A review of minibinder variants against Protein CbrA

The target is Protein CbrA, represented by this sequence: MQVIALDKKHQHGTEGFSKPCGGLLAPDAQRSFIRDGLTLPVDVIANPQIFSVKTVDVAASLTRNYQRSYININRHAFDLWMKSLIPASVEVYHDSLCRKIWREDDKWHVIFRADGWEQHITARYLVGADGANSMVRRHLYPDHQIRKYVAIQQWFAEKHPVPFYSCIFDNAITDCYSWSISKDGYFIFGGAYPMKDGQTRFTTLKEKMSAFQFQFGKAVKSEKCTVLFPSRWQDFVCGKTTPF

The starting minibinder is: GRFDATERRLERAMREDGLSEDEIRRALDAFREFERQAARSSSNEFYFHFQSGDFQMYANVDVDDRGLAYFTIFLKFGSRFFLYMFLQDLRND

Here is the predicted structure of the unmutated complex.
Amino acid sequence: MQVIALDKKHQHGTEGFSKPCGGLLAPDAQRSFIRDGLTLPVDVIANPQIFSVKTVDVAASLTRNYQRSYININRHAFDLWMKSLIPASVEVYHDSLCRKIWREDDKWHVIFRADGWEQHITARYLVGADGANSMVRRHLYPDHQIRKYVAIQQWFAEKHPVPFYSCIFDNAITDCYSWSISKDGYFIFGGAYPMKDGQTRFTTLKEKMSAFQFQFGKAVKSEKCTVLFPSRWQDFVCGKTTPF
Amino acid sequence: GRFDATERRLERAMREDGLSEDEIRRALDAFREFERQAARSSSNEFYFHFQSGDFQMYANVDVDDRGLAYFTIFLKFGSRFFLYMFLQDLRND
């Protein structure tokens, strides 16, 4: 099967990898690599590796540590490693923007811009892996509405004497969750918030976390991204991948 | 023991990564203790931590309903860090 992949991000440079992502690889993702006989390279592994998560319920003023087997990763290095696993037979276009898709004569047609030129390709199958603002999802399910959230994340110099990972719940701020991750001398703090007032909600939660001994300084990096969070079971239909 | 196939693969992987005979011995001793403790657990998933001097092992095994065991094993020797991930079919071993 001949495969062509379009990647909006630059292959080189730091800005293409500034998405809000905590960089903890969950057990379910680990099992996928294990089934394929893969082990993460050491250069993908971030420090420290911690086998527990501090869970904070802000409203109840409650903190509990739960044993968890997350792998702390450098997300940039992980993404590059993942791309390196793509077979050479797959044609990858970096810095590519998908402009139009349609179905005609039992084939998908795709127009995309790469290197300043528009190109037109056809394929029997089209796989949508293009994120929260997916052109493929909107083409297939134009009337389906999924709740959107803003993910906001900041990086700080690590100030805590004992590094940790946390999962933070505060229903007064968001019906999603927030997180923190100690990574390679940084403390990462982020969360997913309703689109309305997302930045204000993030700032408010940061202020509340002082009561739980969280220490922040001047943010050295800020990241923001739109994410989907299904509010009902039927919302997962848009995420269904064929041939499931 | 129950995890003998994974133990052999772990030993081979450590030799390929250039760990010393003493480091390998210490890691295999810890892995055998992990196996002994996992055998006494009634859970499908078992977390293990061992520390002695500059050496640490973190190990996790998760067994699915088909008898496939998923291993994640971290070794730390001072500042040096190693990750190994294995699949073992417990029905055939």
């Amino acid at each position: 099967m001949q495969v062509i992949a379009l990647d909006k991000k630059h292959q080189h440079g730091t800005e293409g990898f500034s998405k809000p992502c905590g960089g903890l690889l969950a057990p379910d993702a680990q099992r996928s690599f294990i089934r394929d006989g893969l082990t993460l390279p050491v250069d993908v592994i971030a420090n420290p590796q911690i086998f527990s998560v501090k869970t904070v319920d802000v409203a109840a003023s409650l903190t509990r540590n739960y044993q968890r087997s997350y792998i702390n990763i450098n997300r940039h290095a992980f993404d590059l490693w993942m791309k390196s696993l793509i077979p050479a037979s797959v044609e990858v276009y970096h810095d590519s923007l998908c402009r139009k898709i349609w179905r005609e004569d039992d084939k998908w047609h795709v127009i995309f811009r790469a290197d300043g030129w528009e190109q037109h390709i056809t394929a029997r199958y089209l796989v949508g892996a293009d994120g929260a603002n997916s052109m493929v999802r909107r083409h297939l399910y134009p009337d389906h509405q999924i709740r959107k959230y803003v993910a906001i994340q900041q990086w700080f110099a690590e100030k805590h004497p004992v590094p940790f990972y946390s999962c933070i719940f505060d229903n007064a701020i968001t019906d999603c969750y927030s997180w923190s991750i100690s990574k390679d001398g940084y403390f990462i703090f982020g969360g997913a918030y309703p689109m309305k007032d997302g930045q204000t909600r993030f700032t408010t939660l940061k202020e509340k976390m002082s009561a739980f001994q969280f220490q922040f300084g001047k943010a050295v990096k800020s990241e923001k991204c739109t994410v989907l969070f299904p509010s009902r079971w039927q919302d997962f239909v848009c995420g269904k991948t064929t041939p499931f | 023991g129950r995890f003998d196939a994974t133990e052999r693969r772990l030993e081979r992987a450590m030799r390929e990564d250039g760990l010393s005979e003493d480091e390998i011995r210490r890691a295999l001793d810890a892995f055998r203790e992990f196996e002994r403790q996992a055998a006494r657990s009634s859970s499908n998933e078992f977390y293990f931590h061992f520390q002695s001097g500059d050496f640490q092992m973190y190990a996790n095994v998760d067994v699915d309903d088909r008898g496939l065991a998923y291993f994640t094993i971290f070794l730390k020797f001072g500042s040096r860090f190693f990750l190994y991930m294995f699949l073992q079919d417990l029905r055939n071993d």

All structures and binding effects described here are computed predictions rather than laboratory measurements.

With the swap of binder phenylalanine 86 to glutamate, the first candidate may well bind less avidly, by prediction, than the template, meaning the best design so far. Phe86, on strand 4, only grazes target Ile34. The candidate cannot be placed reliably on the target, so contacts leave the loss unexplained.

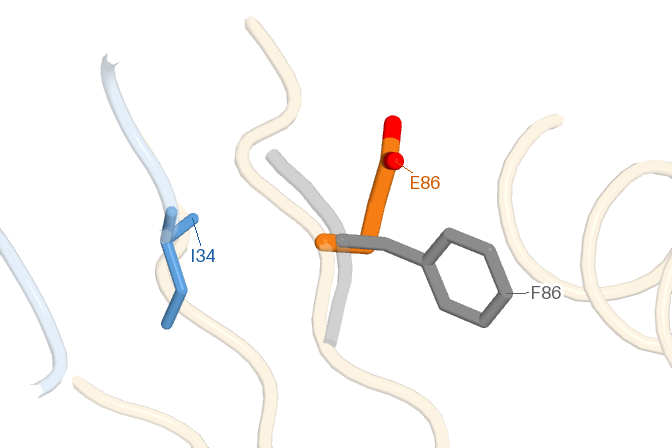
Phenylalanine 86 to glutamate near target Ile34, laid onto the earlier pose, with the old side chain gray, the new one orange and the target blue. Here and below, any dashes link polar atoms that lie close in one sampled model; some don't hold up in repeat predictions, and the text doesn't count them.

Tyrosine 58 to lysine plus tyrosine 70 to glycine, versus the template: a large predicted advantage to the template. Binder Tyr58, on strand 2, rests against target Phe51, and Tyr70, on strand 3, covers the target's helical Arg31, Ile34 and Arg35. No dependable pose emerges without these rings. Lost packing is a plausible cause, though neither swap is isolated.

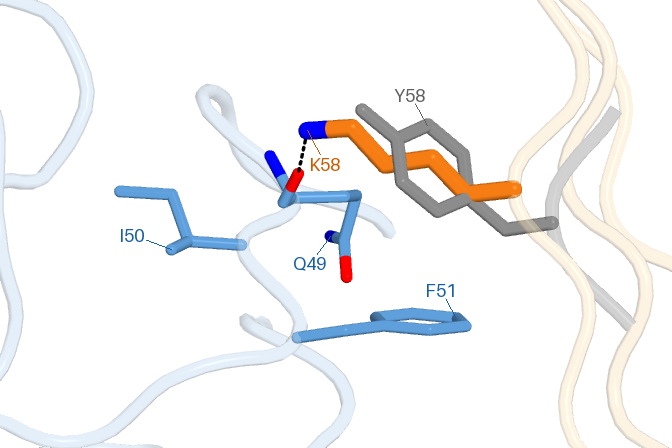
Tyrosine 58 to lysine, with target Gln49, Ile50 and Phe51.

Next come aspartate 62 to asparagine and leucine 87 to valine: predicted binding worsens. Binder Asp62 forms a salt bridge with target Arg31, and Leu87 meets target Ile34. Removing the charge or shortening the hydrophobic side chain could each loosen the hold on this helix, but the new pose is uncertain.

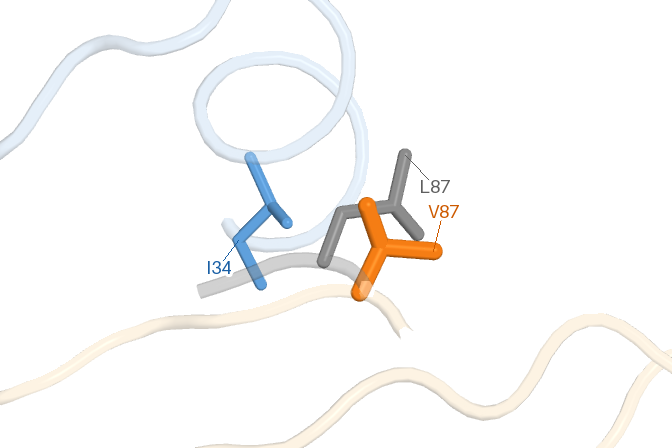
Leucine 87 to valine, beside target Ile34.

With tyrosine 70 to valine and leucine 83 to isoleucine, the binder is expected to bind far less avidly. In the template, Tyr70 lies along the target helix and Leu83 touches target Ile71. Both replacements branch close to the backbone and may fit these surfaces poorly, although there is no trustworthy pose to confirm it.

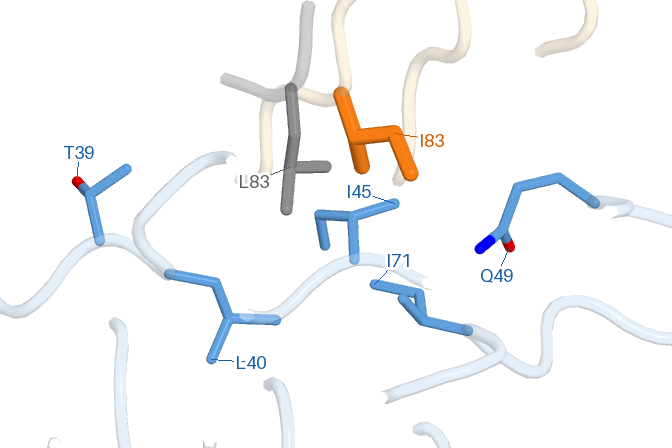
Leucine 83 to isoleucine, among target Thr39, Leu40, Ile45, Gln49 and Ile71.

Phenylalanine 81 to lysine plus methionine 85 to glycine, against the template: a predicted tie. Both sit on strand 4. Met85 reaches target Gln30, Ile34, Thr39 and Ile71, whereas glycine only brushes Ile34, which binder Leu87 also lets go. Lys81 keeps the old ring's contact with target Ile45, hydrogen-bonds to its backbone and adds Val42 and Asn47. Binder Tyr58 and Asn60 pick up target Ile50 and Phe51, respectively. Gains may offset losses, and the starting design remains the template.

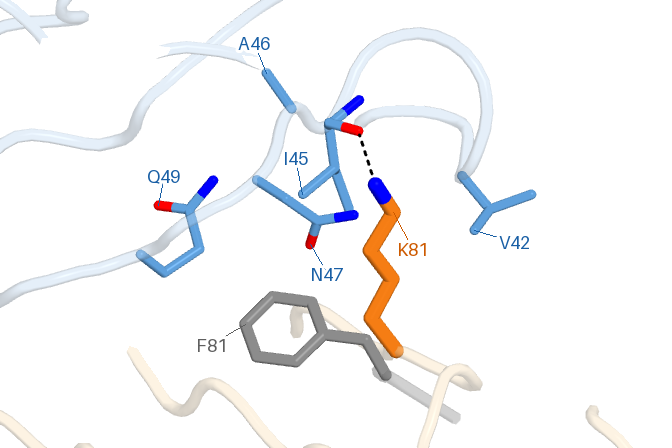
Phenylalanine 81 to lysine, with target Val42, Ile45, Ala46, Asn47 and Gln49.

The swap considered next is tyrosine 58 to leucine: predicted binding improves greatly. Leucine keeps the contact with target Phe51 and adds Gln49, while nearby binder Asn60 gains a hydrogen bond to target Ser69. A smaller, nonaromatic hydrophobic side chain probably lets strand 2 settle better against these loops. This candidate becomes the template.

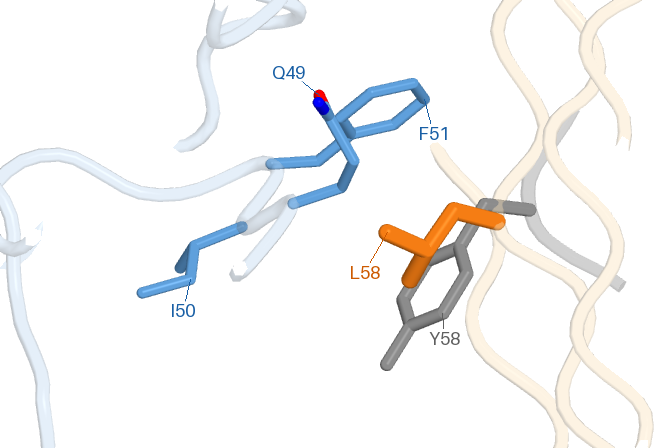
Tyrosine 58 to leucine, facing target Gln49, Ile50 and Phe51.

With asparagine 60 to serine and phenylalanine 81 to histidine, the modelled binder may well bind more avidly. Ser60 stays against target Phe51 but here gives up Ser69. Where Phe81 touches target Val42, Ile45 and Asn47, His81 retains Ile45 and hydrogen-bonds to the Val42 backbone. Binder Tyr70 also gains a hydrogen bond to target Arg35. A polar ring may suit the loop's accessible backbone, but the credit cannot be divided. Both swaps enter the template.

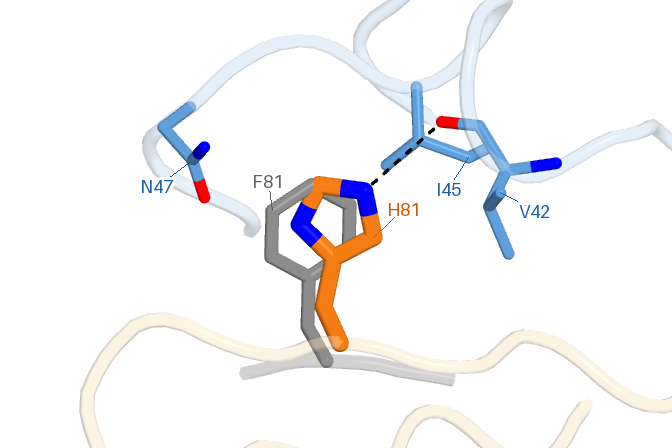
Phenylalanine 81 to histidine, with target Val42, Ile45 and Asn47.

Phenylalanine 74 to histidine versus the template: the predicted advantage goes to the template by a wide margin. Either ring, projecting from strand 3, lies against target Gln49, but binder His81 now loses target Ile45. These modest changes hardly explain so large a drop; the site may need a bigger, less polar ring.

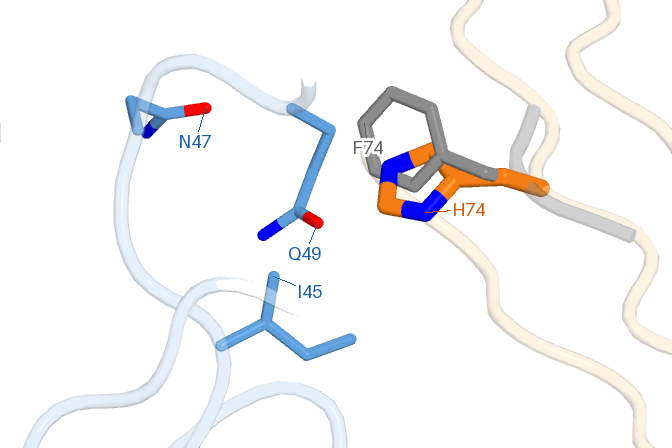
Phenylalanine 74 to histidine, near target Ile45, Asn47 and Gln49.

For aspartate 64 to tryptophan together with phenylalanine 86 to methionine, computed binding holds. Trp64 leans on target Arg31, which aspartate scarcely reaches, while Met86 stays as marginal to target Ile34 as phenylalanine is. Binder Leu87 loses its Ile34 contact. The pair brings no net benefit and is not kept.

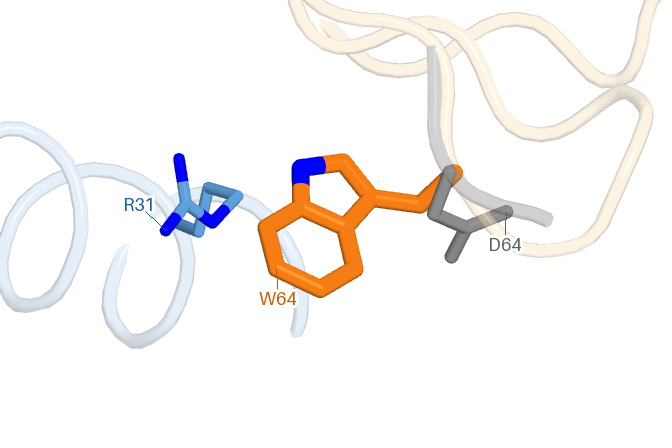
Aspartate 64 to tryptophan, beside target Arg31.

With tyrosine 70 to leucine, the binder is predicted to bind much as before. Leucine keeps target Arg31 but trades Ile34 and Arg35, hydrogen bond included, for Pro27 and Gln30. Elsewhere, binder Tyr47 and Thr72 gain target Phe51, Asp62 adds a backbone hydrogen bond with target Arg31, and Leu83 loses target Leu40. The helix seems to accept another packing arrangement. The template retains tyrosine.

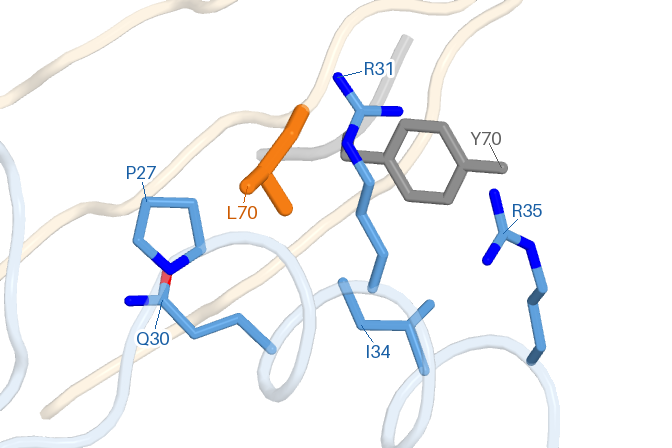
Tyrosine 70 to leucine, along target Pro27, Gln30, Arg31, Ile34 and Arg35.

Glutamate 45 to isoleucine plus phenylalanine 74 to glutamine, against the template: predictions strongly favor the template. Binder position 45 makes no lasting target contact in either form. Gln74 still touches target Gln49 and even hydrogen-bonds to it, but Ser60 loses target Phe51 and Tyr70 loses its bond to target Arg35. A new hydrogen bond apparently cannot replace the aromatic ring, though the other swap may contribute.

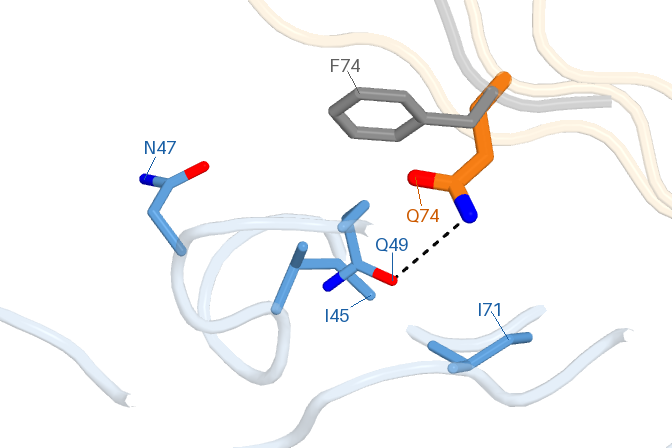
Phenylalanine 74 to glutamine, with target Ile45, Asn47, Gln49 and Ile71.

Here the swaps are glutamate 45 to alanine and leucine 58 to proline: predicted binding worsens sharply. Ala45, like glutamate, has no steady partner on the target. Pro58 keeps target Phe51 but drops Gln49, and binder His81 loses target Ile45. Proline lacks the backbone hydrogen used in strand pairing, so distortion of strand 2 is a reasonable suspicion.

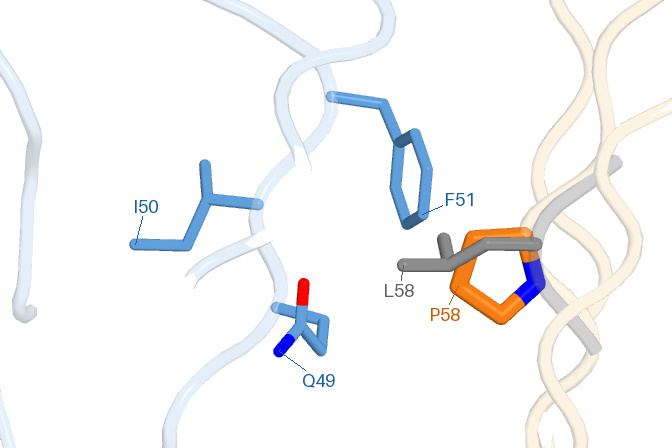
Leucine 58 to proline, facing target Gln49, Ile50 and Phe51.

With leucine 58 to isoleucine and phenylalanine 74 to serine, the binder is expected to bind much less avidly. Ile58 preserves the contacts with target Gln49 and Phe51, whereas the small Ser74 hardly reaches Gln49. Binder His49 replaces Ser60 against target Phe51, and His81 shifts from target Ile45 to Asn47. The missing ring is the likelier cause, given the other candidates altered at position 74.

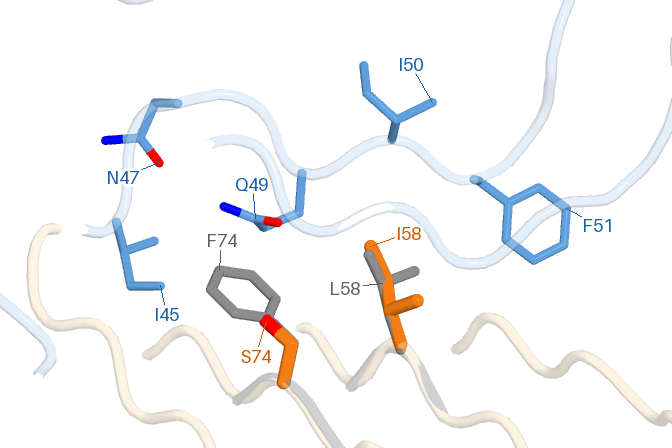
Leucine 58 to isoleucine and phenylalanine 74 to serine, with target Ile45, Asn47, Gln49, Ile50 and Phe51.

Leucine 58 to proline plus methionine 85 to serine, versus the template: a large computed advantage to the template. Pro58 again loses target Gln49. Ser85 keeps target Ile34 but not Gln30, and binder Leu87 slips off Ile34. Proline is the stronger suspect, since an earlier candidate ties despite having no side chain at position 85.

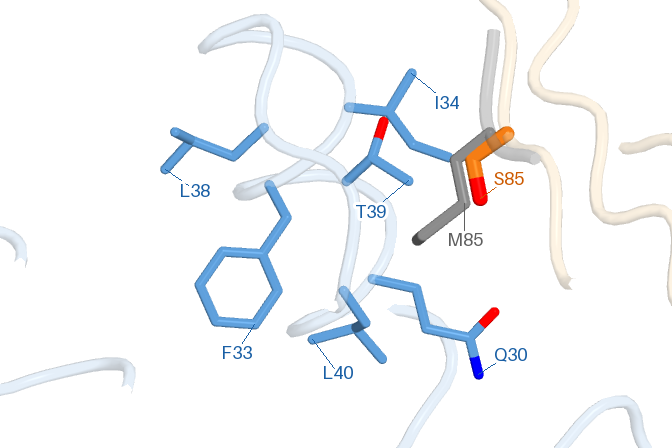
Methionine 85 to serine, among target Gln30, Phe33, Ile34, Leu38, Thr39 and Leu40.

In the case of aspartate 64 to glutamate, predicted binding holds. Aspartate only skims target Arg31, while the longer glutamate forms a salt bridge with target Arg35. The attraction may be cancelled by the cost of shedding water and fixing flexible side chains. The template keeps aspartate.

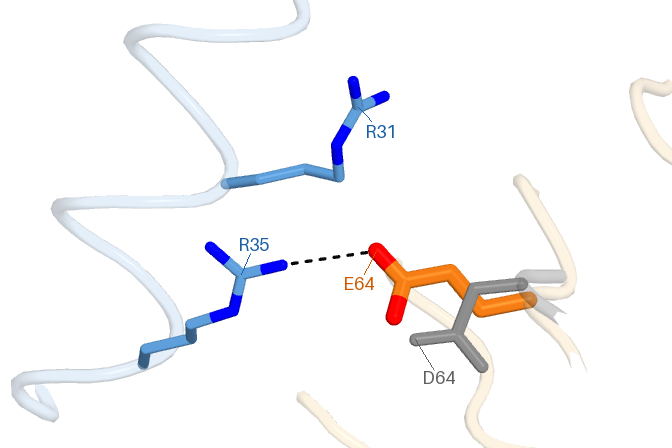
Aspartate 64 to glutamate, near target Arg31 and Arg35.

With tyrosine 47 to aspartate, the modelled binder may well bind less avidly. Tyr47, on strand 1, lies across target Gln67, Arg68 and Ser69, all of which aspartate scarcely meets. A new backbone hydrogen bond between binder Met85 and target Thr39 does not make up the difference. Covering this stretch seems more useful than offering its arginine an opposite charge.

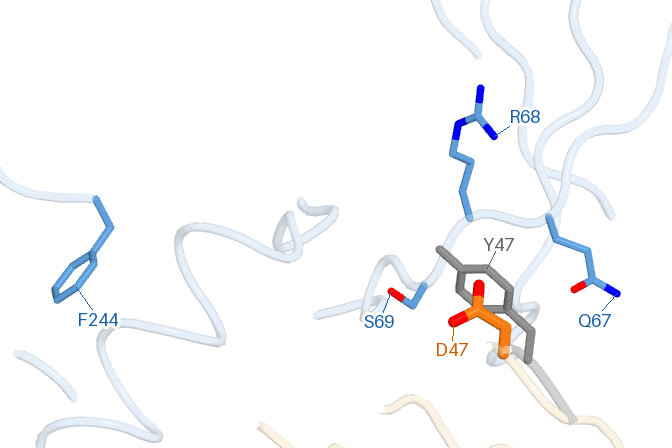
Tyrosine 47 to aspartate, with target Gln67, Arg68, Ser69 and Phe244.

Tyrosine 47 to isoleucine plus phenylalanine 74 to tyrosine, against the template: predicted advantage to the candidate. Ile47 still covers target Gln67, Arg68 and Ser69 and adds Phe51. Tyr74 keeps a ring on target Gln49 and extends to Ile45. Binder His49 now meets target Phe51 and hydrogen-bonds to its backbone, while Ser60 leaves that residue and Leu58 gains target Ile50. Broader packing along this loop plausibly explains the gain, though neither swap is tested alone. Both are kept.

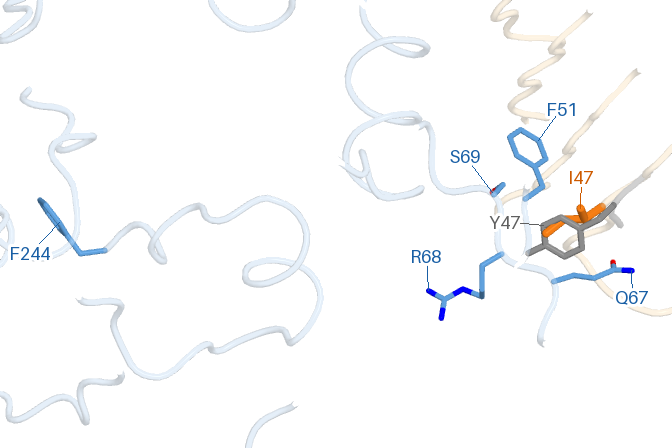
Tyrosine 47 to isoleucine, with target Phe51, Gln67, Arg68, Ser69 and Phe244.

This last candidate is the best overall and is predicted to bind far better than the start. It carries Ile47, Leu58, Ser60, Tyr74 and His81.

Its sequence is: GRFDATERRLERAMREDGLSEDEIRRALDAFREFERQAARSSSNEFIFHFQSGDFQMLASVDVDDRGLAYFTIYLKFGSRHFLYMFLQDLRND

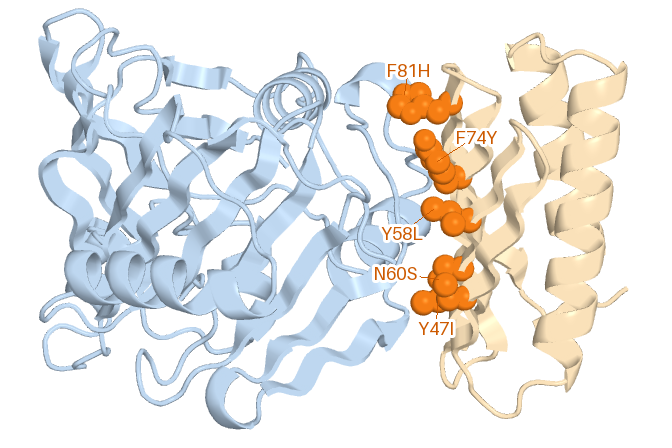
The whole final complex, with the target pale blue, the binder pale orange and the side chains that differ from the start as orange spheres.

The predictions favor a binder whose strands closely cover the target loop from Ile45 to Phe51. Leucine at binder position 58 has the clearest support, and position 74 appears to need phenylalanine or tyrosine. Position 47 favors hydrophobic bulk across target Gln67 to Ser69. Polar partners surround this packing in the final model: binder His49 bonds to the target's Phe51 backbone, Ser60 to its Ser69 and His81 to its Asn47, though their separate worth is unknown.

On the target helix, the favored design sets binder Asp62 against Arg31, Thr72 against Gln30, and Met85 and Leu87 against Ile34, with tyrosine or leucine serving about equally at position 70. Binder Leu83 spans target Leu40, Ile45 and Ile71.

The predictions argue against histidine at binder position 74, aspartate at 47 and glutamate at 86. Paired swaps also cast doubt on glutamine or serine at 74, proline or lysine at 58, glycine or valine at 70, isoleucine at 83, and asparagine at 62 with valine at 87. An added salt bridge at position 64 brings no predicted gain, so polar contacts are best added only where the packing is preserved.